# Minibinder variants against glutaredoxin

The target is glutaredoxin from Pseudomonadota.

Target sequence: MANVTIYSSDYCPFCIRAKQLLTSKSVDFNEINVDGQRERRQEMMEKSGRHTVPQIWIDELHVGGCDELFALEREQKLDALLAK

Starting binder sequence: YLEEIRRLLRELKDSESAFIIIEKLKRIVKAVHGETGNPDHRQKLDDMMHQLKEIRRGLKRAVRKGDERMIQINIELVRLFAIFLIRLIKKIRD

Predicted starting complex, target first:
Amino acid sequence: MANVTIYSSDYCPFCIRAKQLLTSKSVDFNEINVDGQRERRQEMMEKSGRHTVPQIWIDELHVGGCDELFALEREQKLDALLAK
Amino acid sequence: YLEEIRRLLRELKDSESAFIIIEKLKRIVKAVHGETGNPDHRQKLDDMMHQLKEIRRGLKRAVRKGDERMIQINIELVRLFAIFLIRLIKKIRD
Repeated sequence: MANVTIYSSDYCPFCIRAKQLLTSKSVDFNEINVDGQRERRQEMMEKSGRHTVPQIWIDELHVGGCDELFALEREQKLDALLAK
Repeated sequence: YLEEIRRLLRELKDSESAFIIIEKLKRIVKAVHGETGNPDHRQKLDDMMHQLKEIRRGLKRAVRKGDERMIQINIELVRLFAIFLIRLIKKIRD
């Protein structure tokens, strides 16, 4: 199984949607909450080039946010990426 | 604000009501943002404003395409947004 990381926030509907998809795939993802955590938010911004949550990585691949994760599922590519 | 948001949740039924409710929630977010000086609360409200704008864009695309599944998903995102806004307003007032 791939190593999955998600940067998230407590008041974030798209984060819930992204996590629900990952959970439906039985993925134990690594969640990094950015609320009140300037260093974690800065790290996310530097690694992704974006300031918004969610941001998702599968291993070293920056997938993007919720829309990009669901695009992979729609294209039937997500399962292969999650299987290592 | 809490009573108004609860009323909006009861009125949320379809894409037409969702667009109206999004605009009303936007005004509430701006009002609460102007009333709090706490930087953490202000950052959360800024993040929520961005989320609301993205929900609106997604709903608009779904309606344009006639994509009923995505219409319902975006309506549920508005519902979650309203619930999270209630929680945040309560936290700000604590």

All structures and all effects of sequence changes are computed predictions, not measurements.

## Helices 3 and 4 around target Tyr11 to Phe14

In the p.Asp47Glu + p.Phe84Tyr variant, the binder's predicted hold on the target is far weaker than that of the starting design, which remains the incumbent. There, binder Asp47 forms a salt bridge with target Arg41, and Phe84 rests against target Tyr11, Cys12, Pro13 and Ile16. Both replacements are conservative, yet the variant has no reliable placement on the target, and neither can be blamed alone.

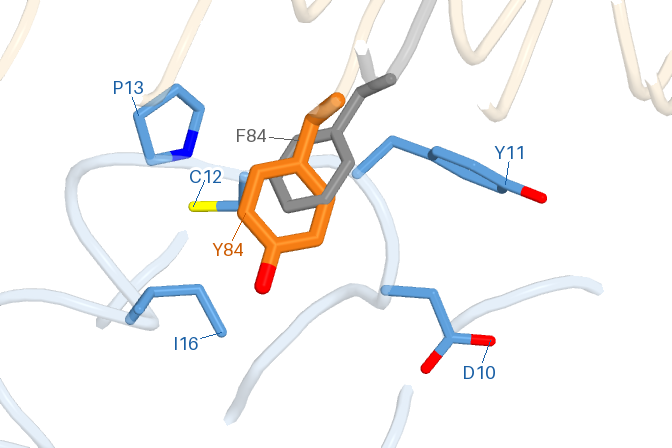
The p.Phe84Tyr replacement, old side chain gray and new one orange, with target Tyr11, Cys12, Pro13 and Ile16 in blue. Each close-up shows one of several predicted models, with close polar atoms joined by dashes; the text counts only contacts that most of the models share.

Relative to the incumbent, p.Gln51Arg + p.Phe84Asn makes the modelled interaction far weaker. Binder Gln51 originally touches target Cys12 and Pro13 and hydrogen-bonds to the backbone of target Phe14 and Val53. Arginine adds length and charge, while asparagine at 84 gives up a broad nonpolar surface. Either could contribute, but the variant's position is too uncertain to tell.

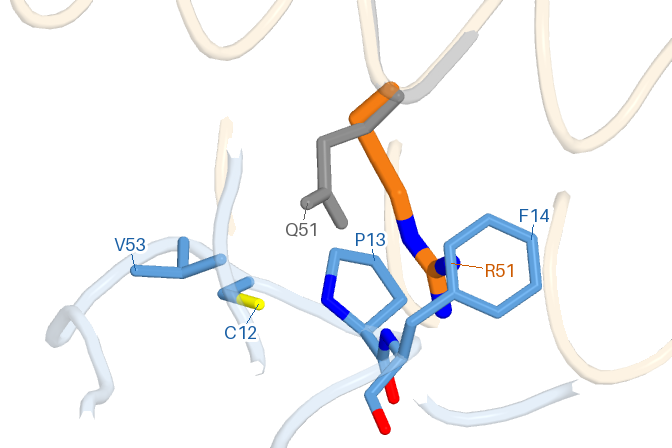
The p.Gln51Arg replacement, overlaid on the incumbent's pose, with target Cys12, Pro13, Phe14 and Val53.

Binding-wise, the p.Gln51Asn variant is predicted to be essentially unchanged. The shorter amide lies against target Pro13 and Phe14 without glutamine's hydrogen bonds to the backbone, which suggests that those bonds are dispensable. The incumbent stays.

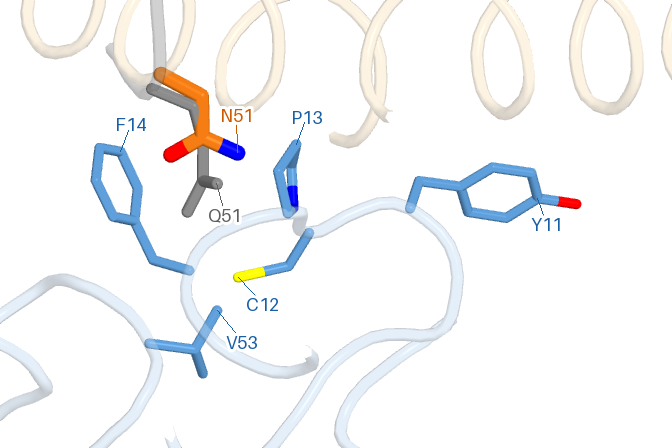
The p.Gln51Asn replacement beside target Tyr11, Cys12, Pro13, Phe14 and Val53.

## Helix 3 and the polar rim

For binding to the target, p.Arg61His is computed to be about neutral, and it is not kept. Binder Arg61 only grazes target Asp67, and histidine makes no lasting contact, so there seems to be little to lose here.

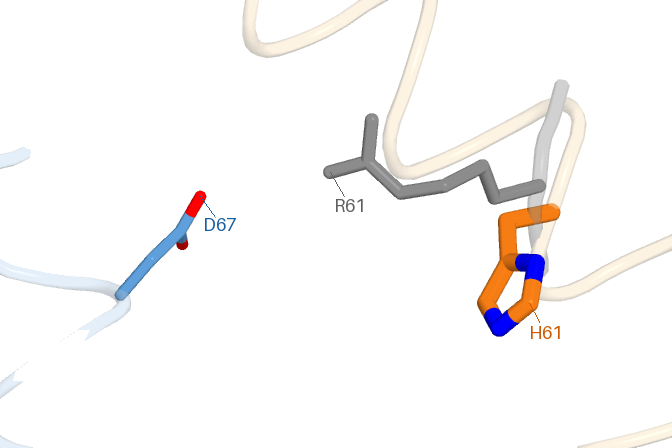
The p.Arg61His replacement with target Asp67.

In this binder, p.Asp40Ser does not appreciably alter predicted binding. Aspartate and serine alike just brush Gly36 in a target loop. Elsewhere, binder Glu54 comes near the similarly charged target Asp67, with no evident net cost. The incumbent retains Asp40.

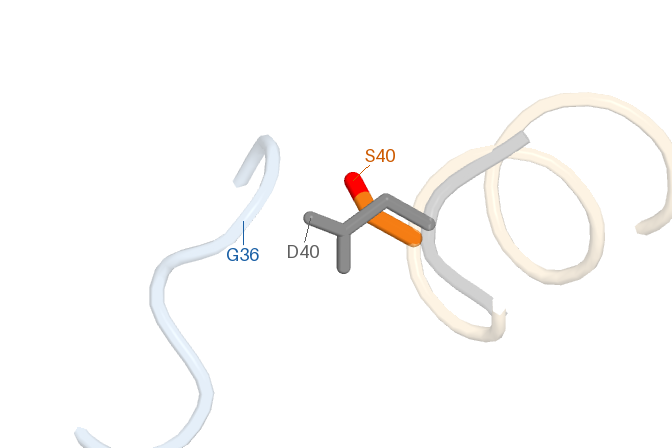
The p.Asp40Ser replacement with target Gly36.

In the p.Asp47Arg variant, the binder's hold is predicted to be far weaker, and no dependable bound arrangement emerges. Binder Asp47 lies near target Asp35 as well as Arg41, so reversing its charge could relieve one repulsion while creating another. The result suggests that pairing with Arg41 matters more, although arginine's bulk may also count.

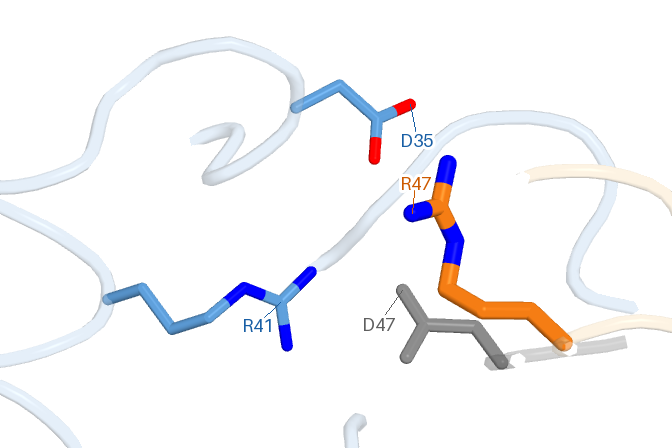
The p.Asp47Arg replacement with target Asp35 and Arg41.

## The nonpolar patch and its borders

Compared with the incumbent, p.Phe84Thr makes the predicted interaction weaker. Threonine on helix 4 still reaches target Tyr11, but not Cys12, Pro13 or Ile16. Binder Gln51 also loses its hydrogen bond to target Phe14, and binder Leu80 takes over from Ile73 against target Arg17. A small, branched, partly polar side chain appears to cover this patch poorly.

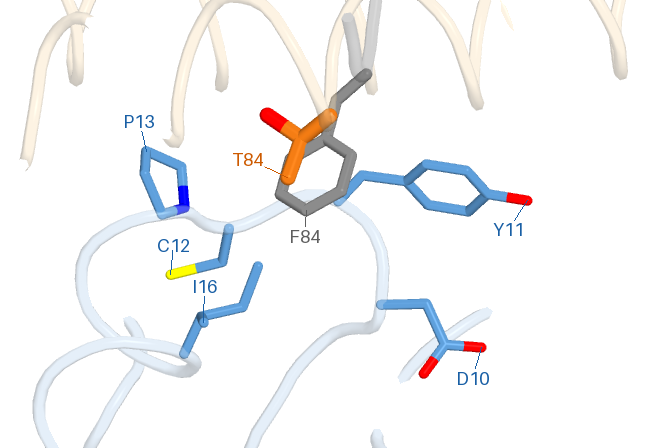
The p.Phe84Thr replacement with target Asp10, Tyr11, Cys12, Pro13 and Ile16.

In terms of modelled binding, the p.His50Met variant is about the same and is set aside. Methionine leans on target Thr52 just as histidine does, so this contact does not seem to require a ring or a polar group. Binder Glu54 again approaches target Asp67.

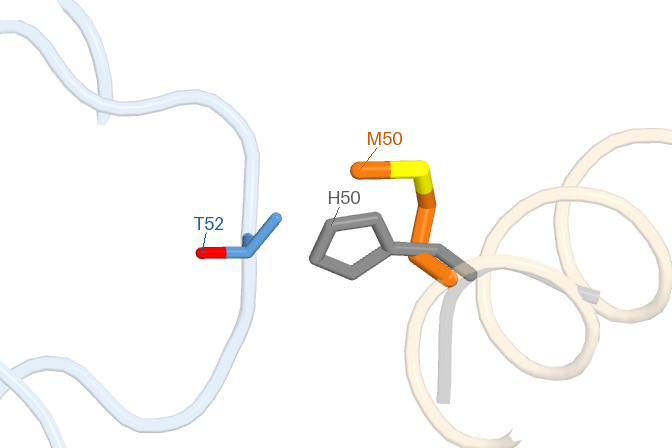
The p.His50Met replacement beside target Thr52.

For binding to the target, p.Gln51Ala + p.Leu88Lys is predicted to be highly detrimental. Alanine removes the amide that reaches the target backbone, and lysine puts a charge where binder Leu88 meets the ring of target Tyr11. The variant cannot be placed with confidence, and the two effects cannot be separated.

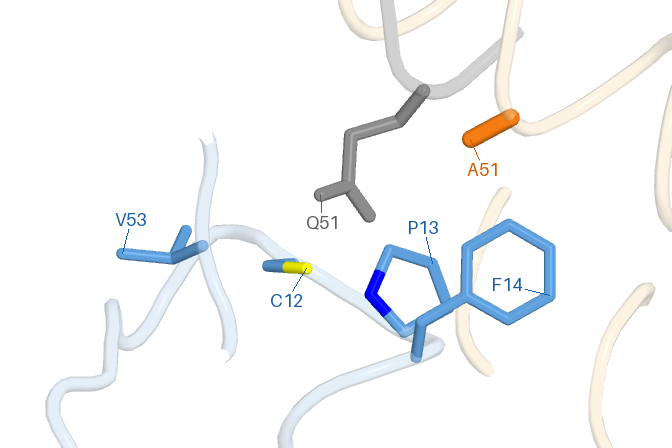
The p.Gln51Ala replacement with target Cys12, Pro13, Phe14 and Val53.

In this binder, p.Ile73Leu + p.Leu88Tyr reduces expected binding. The new side chains keep their respective target partners, Arg17 and Tyr11, but their surroundings shift. Binder Met48 leaves target Tyr11, and Gln51 leaves target Pro13. Binder Lys44 trades packing against target Asp35 for a salt bridge with it and a hydrogen bond to the backbone of target Asp10, while binder Leu77 reaches target Arg17. New polar contacts evidently do not guarantee a better design.

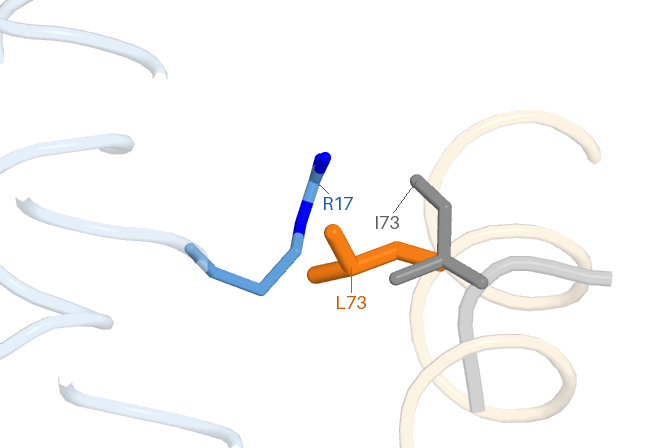
The p.Ile73Leu replacement beside target Arg17.

In the p.Ile73Tyr variant, the binder's computed hold is weaker. Tyrosine still lies against target Arg17, but binder Gln51 loses its contact with target Pro13 and its hydrogen bonds to target Phe14 and Val53. The larger ring may shift how the binder sits, though the lost contacts need not be the cause of the decline.

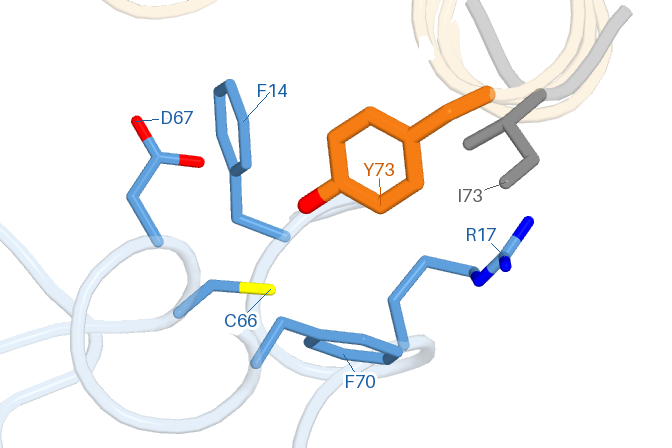
The p.Ile73Tyr replacement with target Phe14, Arg17, Cys66, Asp67 and Phe70.

Relative to the incumbent, p.Phe81Gln makes the predicted interaction stronger, and this variant becomes the incumbent. Glutamine touches target Pro13 as phenylalanine does, with a slimmer, polar side chain that may fit more easily. The contacts do not explain the gain: binder Gln51 gives up the same interactions here as in the p.Ile73Tyr variant, with the opposite outcome.

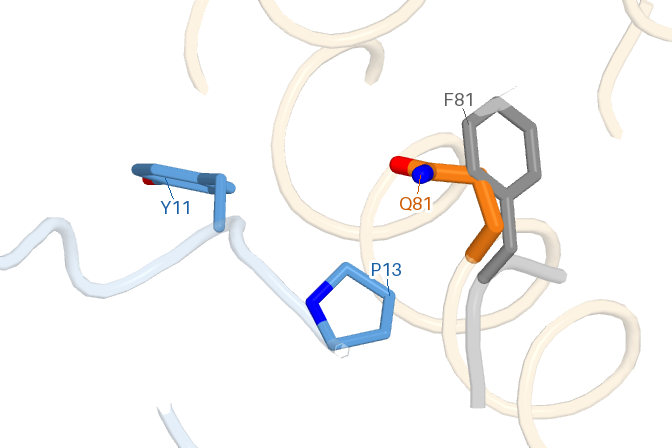
The p.Phe81Gln replacement beside target Tyr11 and Pro13.

## The edge at target Arg41

Binding-wise, the p.Gln43Asp + p.Asp47Gln variant is predicted to be impaired. In the incumbent, binder Gln43 rests against target Arg41 while Asp47 forms the salt bridge. The new Asp43 finds no steady partner, and Gln47 only skims target Arg41, His51, Thr52 and Val53. Moving the acid one helical turn thus fails to recreate the ion pair, a plausible reason for the decline, though either replacement may contribute.

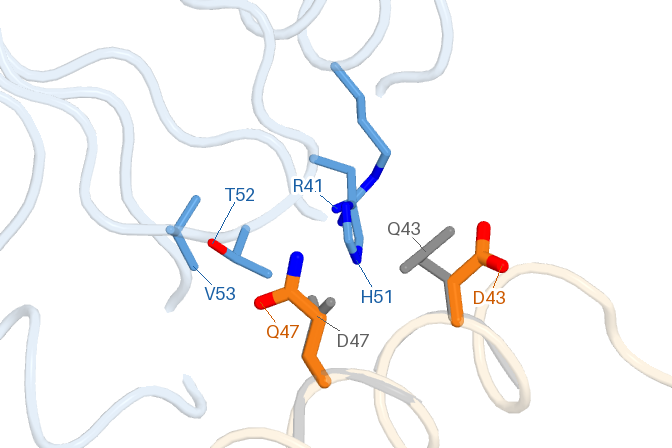
The p.Gln43Asp + p.Asp47Gln replacements with target Arg41, His51, Thr52 and Val53.

## The surface around target Pro13

For binding to the target, p.Gln51Asn + p.Phe84Ala is modelled as roughly neutral, and it is not kept. Binder position 51 retains target Phe14 but releases Cys12, and Ala84 touches only target Tyr11. Meanwhile, binder Gln81 hydrogen-bonds to the backbone of target Tyr11, and binder Arg87 lies against that tyrosine and bonds to the backbone of target Asp10. These additions may offset the loss of the phenyl ring.

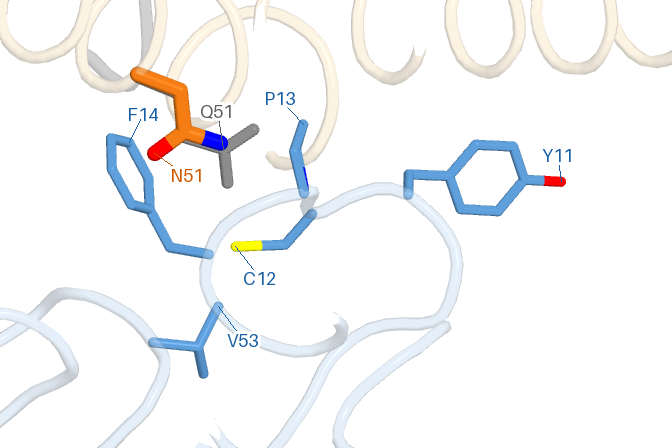
The p.Gln51Asn replacement with target Tyr11, Cys12, Pro13, Phe14 and Val53.

In this binder, p.Leu77Pro sharply reduces predicted binding. Leucine covers target Pro13 and Phe14, whereas proline scarcely reaches Pro13, and binder Ile73 parts from target Arg17. Proline lacks the backbone NH used in helical hydrogen bonding, so it probably distorts helix 4 as well as removing nonpolar contact.

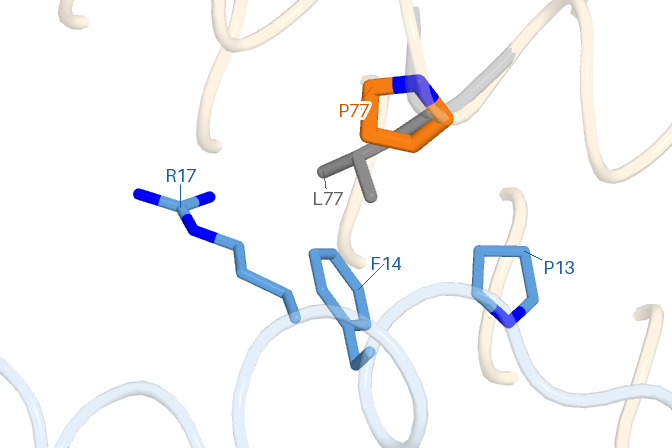
The p.Leu77Pro replacement with target Pro13, Phe14 and Arg17.

In the p.Gln51Asn + p.Phe84Met variant, the binder's predicted hold is stronger, and both replacements join Gln81 in the incumbent. Binder Asn51 keeps target Phe14 but not Cys12, while Met84 spans target Tyr11, Cys12, Pro13 and Ile16 as phenylalanine does. Binder Gln81 again bonds to the backbone of target Tyr11. Only position 84 distinguishes this design from the alanine variant, so methionine is favored over alanine here, perhaps because its flexible chain covers the patch while leaving room for that bond. The gain over the previous incumbent belongs to the pair.

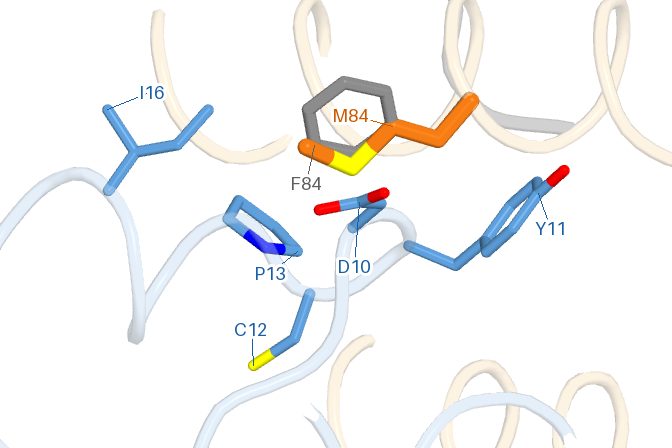
The p.Phe84Met replacement with target Asp10, Tyr11, Cys12, Pro13 and Ile16.

## The flanks and the face of helix 4

Against the incumbent, p.Asp40His makes the modelled interaction weaker. In this background, binder Asp40 hydrogen-bonds to the backbone of target Gly36, whereas histidine merely rests against that residue. Losing the bond may explain the decline. Serine is tolerated in the starting design, where there is no such bond to lose.

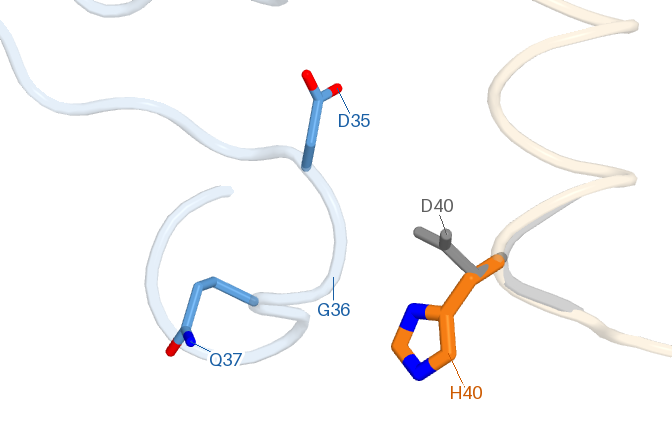
The p.Asp40His replacement with target Asp35, Gly36 and Gln37.

As for predicted binding, the p.Met70Glu variant is practically unchanged, and the incumbent stays. An acid could in principle pair with target Arg17, but glutamate, like methionine, makes only glancing contact. Binder Asp40 settles against target Gly36 and binder Arg87 bonds to the backbone of target Asp10, without a clear benefit.

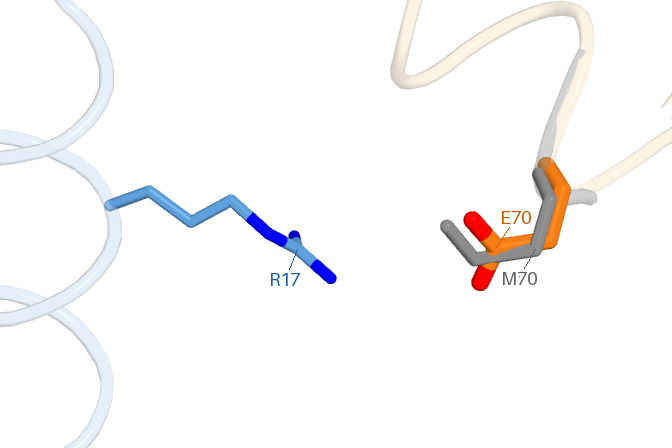
The p.Met70Glu replacement with target Arg17.

For binding to the target, p.Leu80Gly + p.Met84Val is expected to be severely detrimental, and the variant has no trustworthy bound position. Binder Leu80 and Met84 both cover target Pro13 in the incumbent. Glycine removes a side chain and tends to loosen helices, while valine is short and branched. Packing and helix stability may both suffer, but the share of each replacement is unknown.

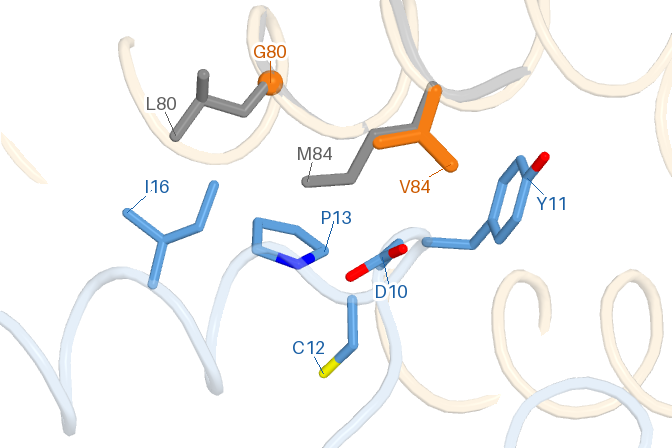
The p.Leu80Gly + p.Met84Val replacements, overlaid on the incumbent's pose, with target Tyr11, Cys12, Pro13 and Ile16.

## The interface as a whole

The best design carries p.Gln51Asn + p.Phe81Gln + p.Phe84Met. Its interface is modelled with confidence, and its predicted binding is far better than that of the starting design.

Final binder sequence: YLEEIRRLLRELKDSESAFIIIEKLKRIVKAVHGETGNPDHRQKLDDMMHNLKEIRRGLKRAVRKGDERMIQINIELVRLQAIMLIRLIKKIRD

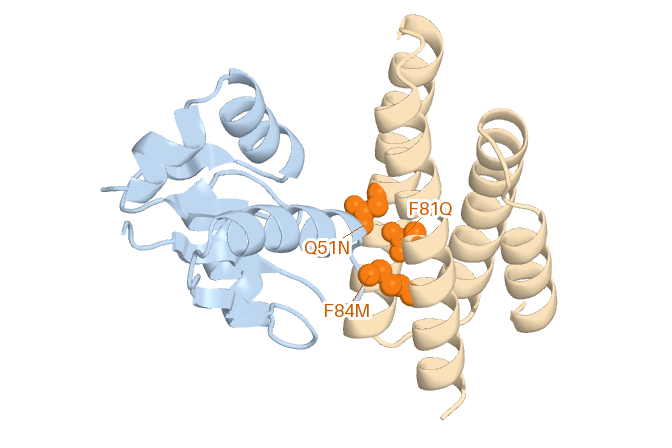
The whole final complex, with the target pale blue, the binder pale orange and the side chains that differ from the start as orange spheres.

The predictions favor a largely nonpolar face over target Tyr11 to Phe14 and Ile16. On helix 4, binder Leu77, Leu80 and Met84 surround target Pro13, Leu88 meets target Tyr11, and Ile73 lies against target Arg17. On helix 3, binder Met48 and Ile55 add cover on target Tyr11 and Phe14, respectively. Binder position 84 fares best with a long, flexible, nonpolar side chain, in combination with a short amide at 51. At 81, glutamine is preferred to phenylalanine and can reach the target backbone.

At the rim, the predictions favor aspartate at binder position 47 to pair with target Arg41, and aspartate over histidine at 40, beside target Gly36. Binder positions 50, 61 and 70 each tolerate the one replacement tried.

The binder changes to avoid, on these predictions, are a positive charge at 47, proline at 77, tyrosine at 73 and threonine at 84. Glycine at 80 and lysine or tyrosine at 88 also deserve caution, though they appear only in paired replacements. Added hydrogen bonds and salt bridges do not reliably improve predicted binding, so each is best weighed against the packing that changes with it.